Recognition of a DnaJ-like protein by a 64-residue minibinder

A phenylalanine projects from a helix of the target, a DnaJ-like protein from Natrialbaceae, offering a broad, nonpolar ring to any partner. A beta strand and a tryptophan-bearing loop lie nearby. Every structure and every effect on binding described here is computed, and none is measured.

The target sequence, which may be a single domain of the protein, is: MSDENTEVTDHIAWPNSFPRTPPAERTSYPGGFQVTRSEAFQNVLEELATWDGITDVQLKSGAEHQTRNPNKPYANASAEDPGVVAYFTKDGEQMAAACDRWDNLRDNAQDLYHFLHETRMQEQ

The starting binder sequence is: MKYFIAVLESPLGIYIFYEIDDPSEETVEKAIKYIEKVYKNDPEKRKENIEFLLKIVEELKKEQ

A model of the two together, with the target as the first chain:
């Protein structure tokens, strides 16, 4: 029995103190990203793997994730909640970064990737 | 120990955020300093992120 009607499922696991973008304000990313959803999720994972001091990465979304690769959704899984959340440990501290500004998983994952990449560059 | 770190691209943008149950004054100060480091060259984003962090802190304090 899936938990398709509950916001407390572990699929997305949105951090309690993070606000949610109202669904009516979500659009697609202007101009579009030139990656697939799978590539966007992979970009997030590779960025976090490159970032010194980061461990314990879990990338979550509102779609069903693969049993063999829990950090990625199945290619055609749908989700009512387009948000993407990365949980990780950074220098021993638990952190999360999340994006739900856009109306689809690909755009939220790719925008999250760009944000993480820029943040890593600023920390250096 | 947990810290607030909020980094925003827009008012409803992307966040990096420690999960916290009870934000202390010390934790909020550390989060503000991190925002100032990340956005050292972007005063508008720095201001937006700090204001948003403070709103989140206020909402957490109001949760019984």

The starting design cannot be placed on the target with confidence. Each variant is made from the best design so far and compared with it, and changes always refer to binder residues.

The change E19→D, in the binder's second strand, is predicted to be deleterious. It keeps the negative charge and shortens the side chain by one methylene. Neither version has a reliable pose, so there are no contacts to explain the result, and E19 stays.

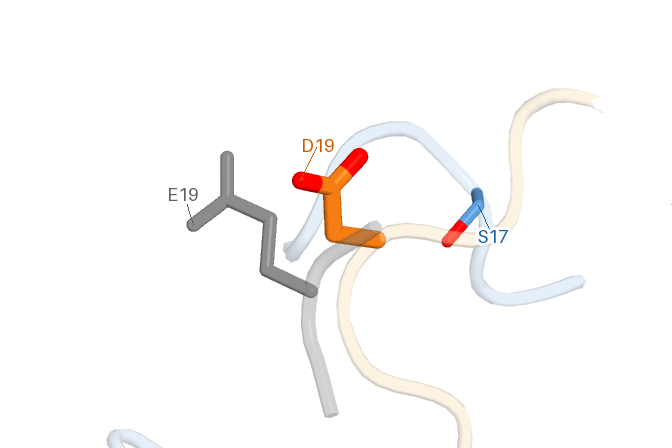
E19→D near target S17, with the old side chain in gray, the new one in orange and target residues in blue. Throughout, dashed lines are the polar contacts of just the one model drawn; some don't hold up in repeat predictions, and the text doesn't count them.

The double change L12→D + L60→F is computed to be favorable. The binder now takes up a defined position, with D12, in the loop between its first two strands, resting against target W102 and D111. F60, in the second helix, makes no consistent contact with the target. The two aspartates bring like charges together, which would ordinarily carry a cost, and this variant alone cannot divide the credit between the changes. Both are carried forward.

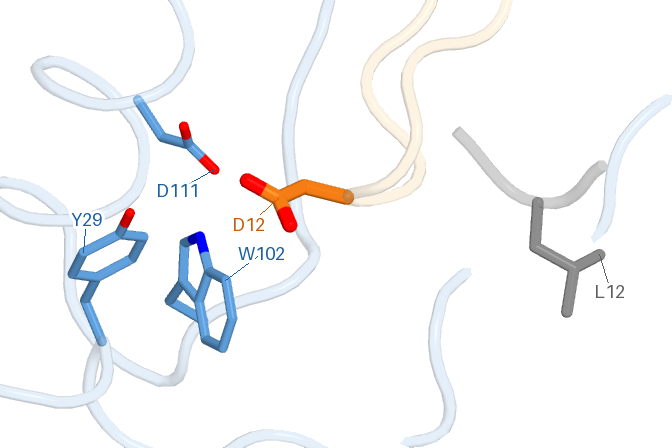
L12→D beside target Y29, W102 and D111, with the old binder superposed on the new pose.

V38→T, in the binder's first helix, is predicted to be deleterious. The valine lies against target T119, whereas the threonine variant has no dependable pose. Threonine has nearly the same shape but trades a methyl for a hydroxyl, which suggests that this contact prefers a nonpolar surface.

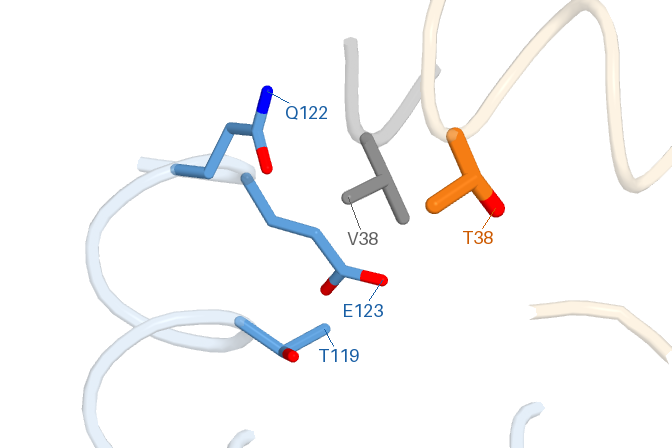
V38→T with target T119, Q122 and E123.

Shortening a side chain in the second strand, I16→A, is computed to be unfavorable. The isoleucine reaches A97 on the target's strand as well as F115 and T119 on its helix. With alanine, the placement of the binder becomes uncertain, probably because a methyl cannot fill the space between these two elements.

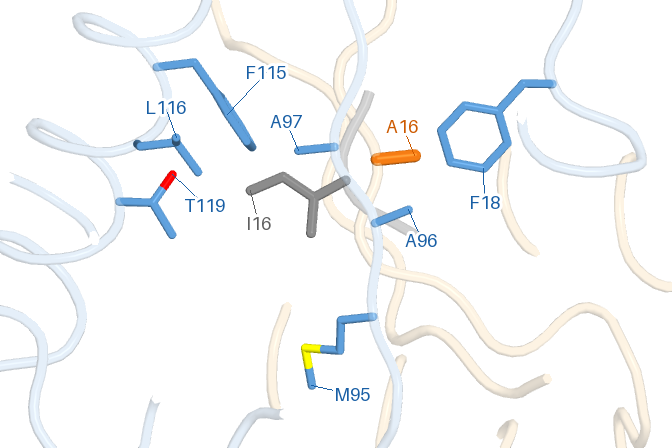
I16→A among target A97, F115, L116 and T119.

For S10→A, in the first strand, the prediction is strongly deleterious. The serine sits against target F115, and the alanine variant loses its defined pose. Alanine would normally be a reasonable neighbor for an aromatic ring, so the contact does not explain a penalty this large.

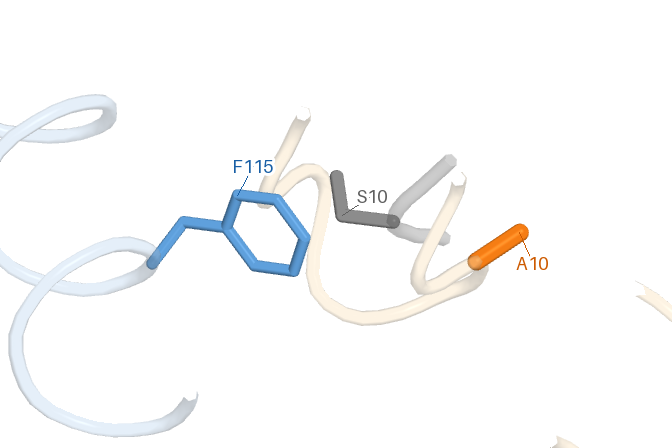
S10→A beside target F115, with the variant superposed on the earlier design's pose.

The charge reversal E19→K is predicted to be neutral. Either residue lies against target Q94 and forms a backbone-to-backbone hydrogen bond with it. Such a bond pairs one strand with another without using the side chain, which may be why the sign of the charge matters so little. The best design so far keeps E19.

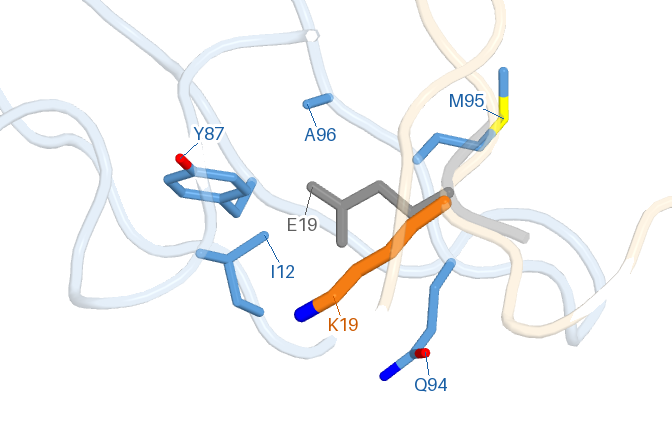
E19→K with target Y87, Q94, M95 and A96.

F17→K is computed to be unfavorable. This phenylalanine, in the second strand, meets target P15, F18, A96 and A98, while its backbone hydrogen-bonds to that of A96. The lysine variant cannot be positioned reliably. All of these target side chains are nonpolar, and they presumably offer a charged amine nothing to make up for the water it would shed.

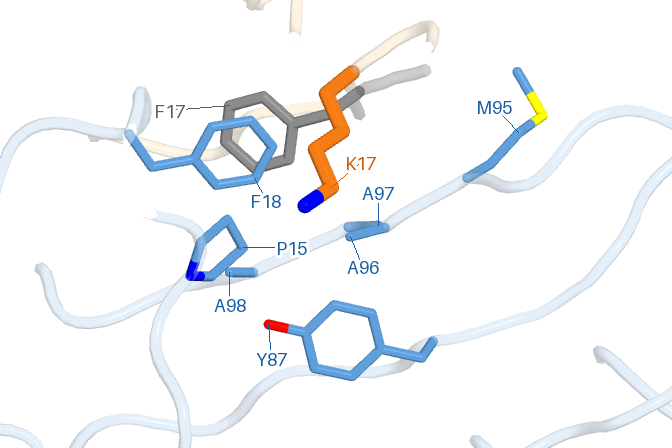
F17→K among target P15, F18, A96 and A98.

S10→Y is predicted to be strongly deleterious. The serine's contact with target F115 gives way to an uncertain pose, with no sign of stacking between the rings. Together with the alanine result, this suggests that position 10 has a local geometric requirement that added nonpolar surface does not satisfy.

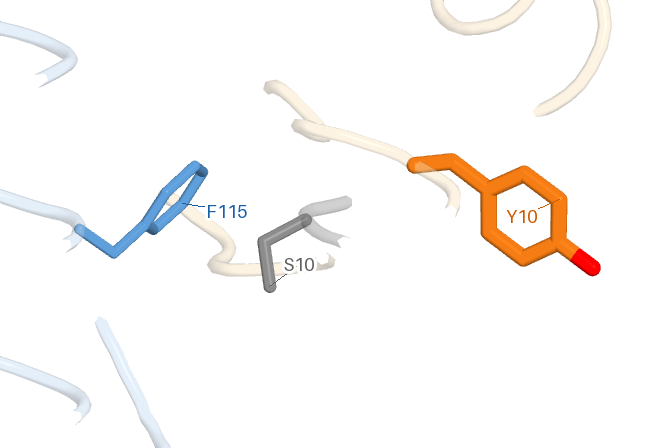
S10→Y beside target F115, with the variant overlaid on the earlier design's pose.

At the neighboring position, E9→M is predicted to be beneficial. Glutamate and methionine both merely graze target F115, so the contacts do not account for the gain. Removing a charge near the ring may help, as may an effect within the binder's own strand. M9 joins the best design so far.

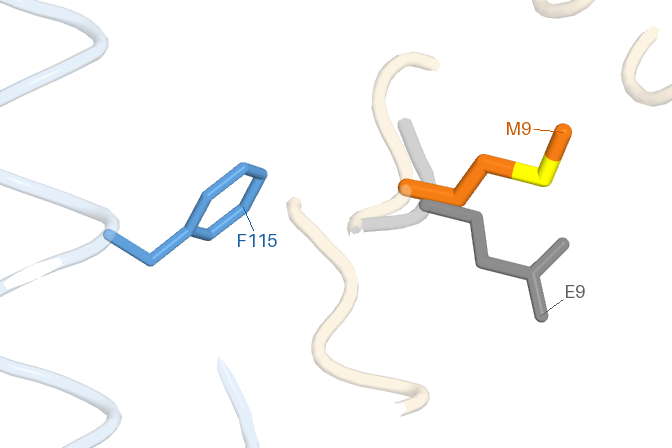
E9→M near target F115.

E19→I is computed to be favorable. Isoleucine preserves the backbone hydrogen bond and the contact with target Q94, and it also reaches target Y87, M95 and A96. Binder F4 loses its contact with A96 in the process. A beta-branched, nonpolar residue suits a strand, and it appears to cover this patch better than glutamate or lysine does. The change is kept.

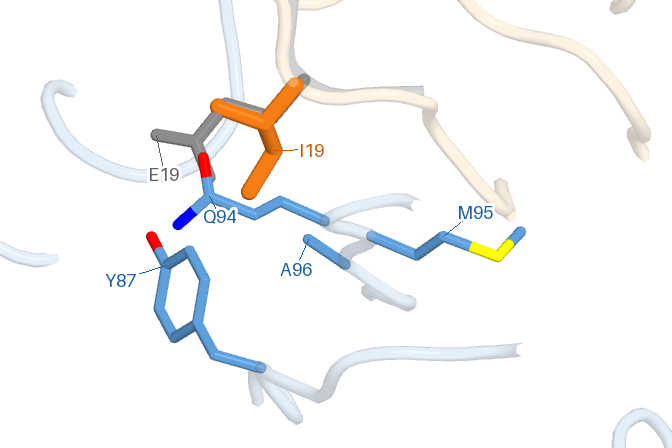
E19→I against target Y87, Q94, M95 and A96.

In the loop after the binder's first helix, K40→L is computed to be highly unfavorable. The lysine donates a hydrogen bond to the backbone of target Q122, at the end of the target's helix. A leucine side chain has no donor, and it makes no lasting contact in place of that bond. Loss of this polar anchor is the likely cause.

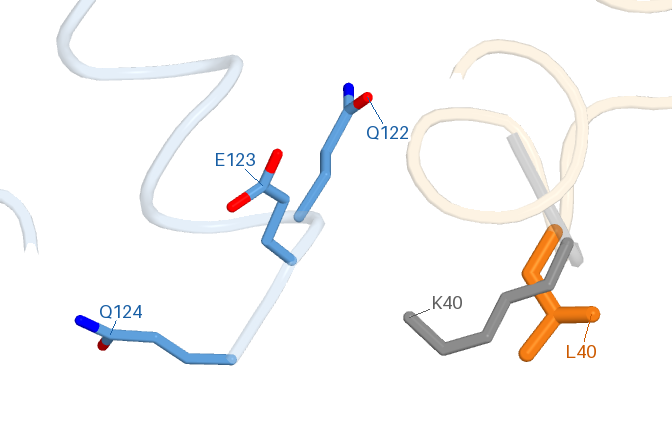
K40→L near target Q122, E123 and Q124.

V38→A is predicted to be strongly deleterious. Removing the two methyl groups from the residue that meets target T119 leaves the binder without a settled position. Alanine is nonpolar and favors helices, so the likely problem is that it is too small to fill the valine's place.

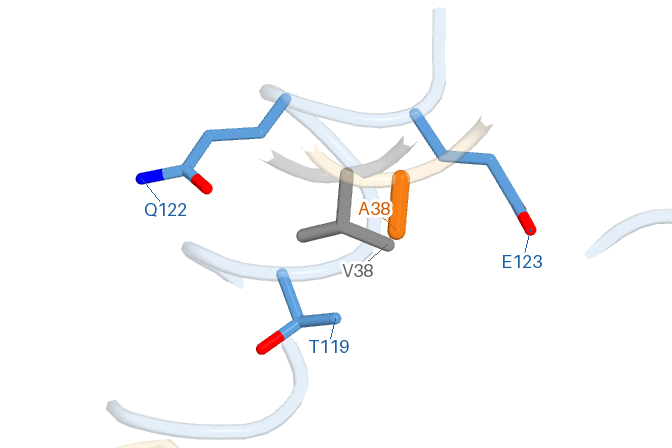
V38→A with target T119, Q122 and E123.

The reversion D12→L is computed to be very unfavorable. Aspartate rests against target W102 and D111, whereas leucine only brushes these residues and R101. A new contact between binder Y34 and target E123 does not compensate. Because F60 is still present, this variant shows that D12 contributes in its own right to the predicted binding, despite the nearby like charge. A short polar residue may shape the binder's loop better than leucine does.

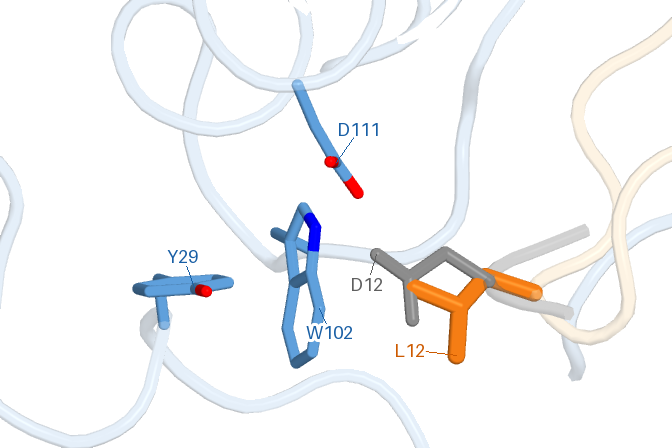
D12→L beside target Y29, W102 and D111.

L8→A, in the first strand, is predicted to be markedly deleterious. Leucine lies firmly against target F115, and alanine scarcely reaches it. Binder I16 also exchanges its contact with target A97 for one with L116. The leucine thus seems both to cover the ring and to support the packing around it.

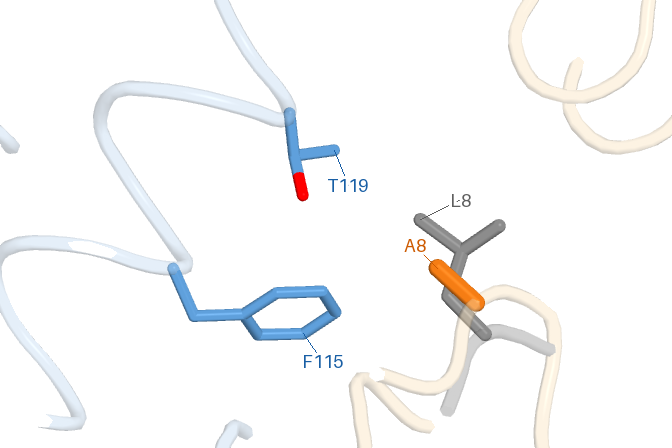
L8→A near target F115 and T119.

The enlargement V38→Y is computed to be strongly unfavorable. Where valine fits against target T119, tyrosine yields no trustworthy pose, plausibly because its ring crowds the facing helices. With the threonine and alanine variants, this points to a position that is selective for both size and nonpolar character.

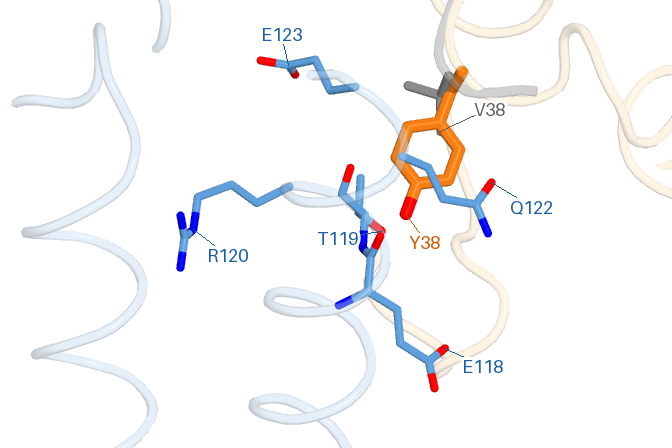
V38→Y near target E118, T119, Q122 and E123, with the variant superposed on the earlier design's pose.

F4→I, near the start of the first strand, is predicted to be deleterious. The phenylalanine meets target Y87, while the isoleucine contacts target P15 and F18 instead. Both residues are hydrophobic, so the result suggests that the ring's reach or its aromatic contact with Y87 is worth more than the replacement contacts.

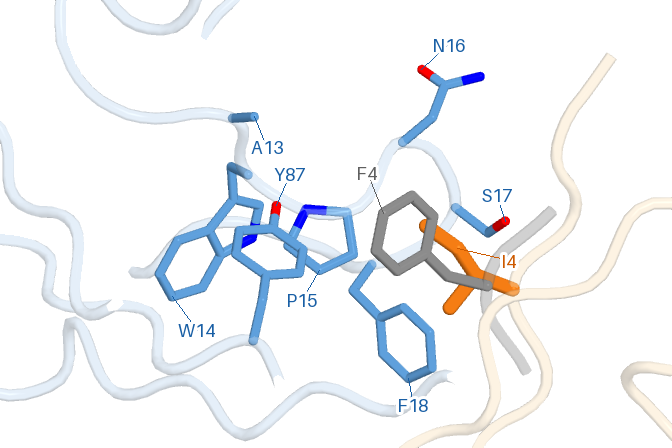
F4→I among target P15, F18 and Y87.

In the binder's second helix, F52→L is predicted to be neutral. Phenylalanine touches target F18, and leucine has no persistent contact with the target. That this loss costs so little suggests a peripheral interaction, perhaps because binder F17 also covers F18. F52 is retained.

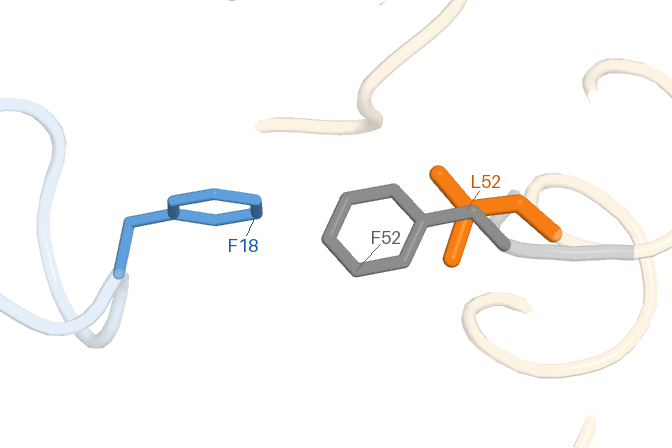
F52→L near target F18.

S10→G is computed to be favorable. Glycine itself makes only glancing contact with target F115, but binder P11 now settles against that ring, and binder D12 gains a contact with target R101. Having no side chain, glycine may let the backbone bend or approach the target in a way that serine permits less readily, and alanine and tyrosine less readily still. G10 is carried forward.

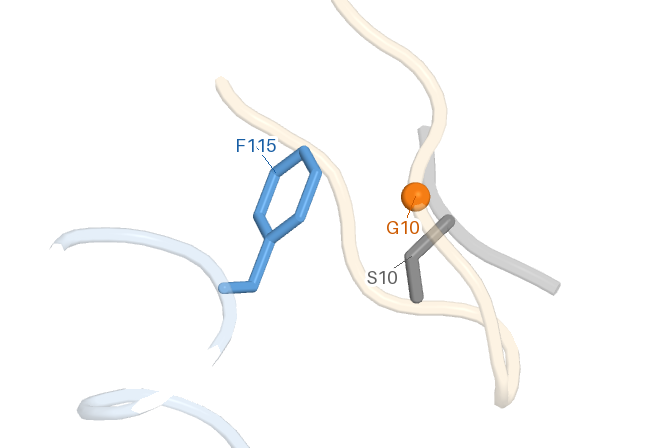
S10→G beside target F115.

The conservative change K40→R is predicted to be neutral. Arginine keeps the hydrogen bond to the backbone of target Q122 and also bonds to that of Q124, while binder Y18 loses its contact with target E93. Set beside the leucine result, this suggests that a long, positively charged donor is what matters, and that extra bonding brings no net gain. K40 stays.

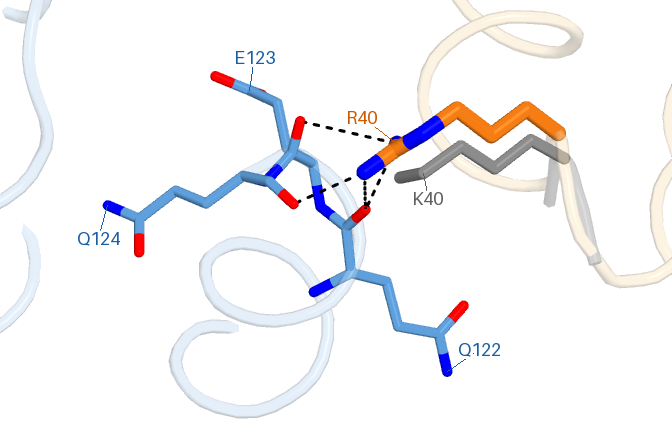
K40→R with target Q122, E123 and Q124.

The best design overall carries E9→M + S10→G + L12→D + E19→I + L60→F. It is predicted to be far better than the starting design, and its interface is modelled with confidence.

Its sequence is: MKYFIAVLMGPDGIYIFYIIDDPSEETVEKAIKYIEKVYKNDPEKRKENIEFLLKIVEEFKKEQ

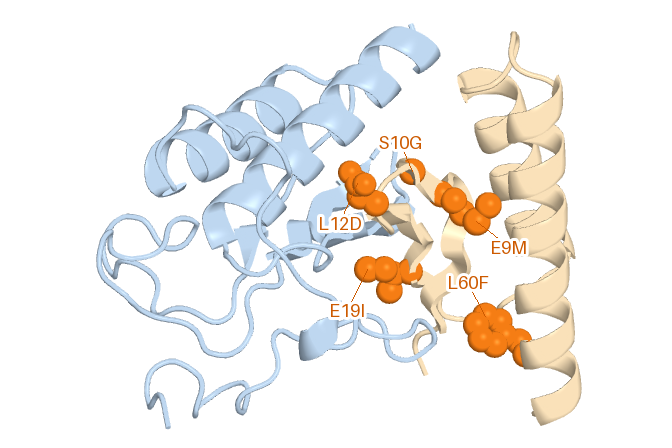
The final complex, with the target in pale blue, the binder in pale orange and the side chains that differ from the start as orange spheres.

The predictions favor a binder that pairs a strand with the target's strand while covering the adjacent helix. Binder Y15, F17 and I19 form backbone hydrogen bonds with target A98, A96 and Q94, respectively. Along this face, the preferred side chains are nonpolar: an aromatic ring at 17 for target P15 and F18, isoleucine at 19 for Y87 and M95, and phenylalanine at 4 for Y87. A charge at 17 is best avoided, and isoleucine is preferred to either charge at 19.

Target F115 is the other center of the modelled interface, covered by binder P11, I14 and I16. Substantial aliphatic side chains are favored at 8 and 16, although L8 is not among the direct contacts in the final model, and alanine is disfavored at both. Position 10 does best as glycine and poorly as alanine or tyrosine. Position 12 prefers aspartate to leucine beside target R101, W102 and D111, and position 9 prefers methionine to glutamate for reasons the contacts leave open.

Toward the end of the target's helix, the predictions favor valine at binder position 38 against T119, over the smaller, larger and more polar alternatives tried. They favor lysine or arginine at 40 to bond with the backbone of target Q122, and disfavor leucine there. Position 52 accepts either phenylalanine or leucine, and the separate contribution of F60 is unknown. Polar links from binder K2, K30 and Y34 to target Q94, E93 and E123, respectively, border the modelled interface, but their importance is untested.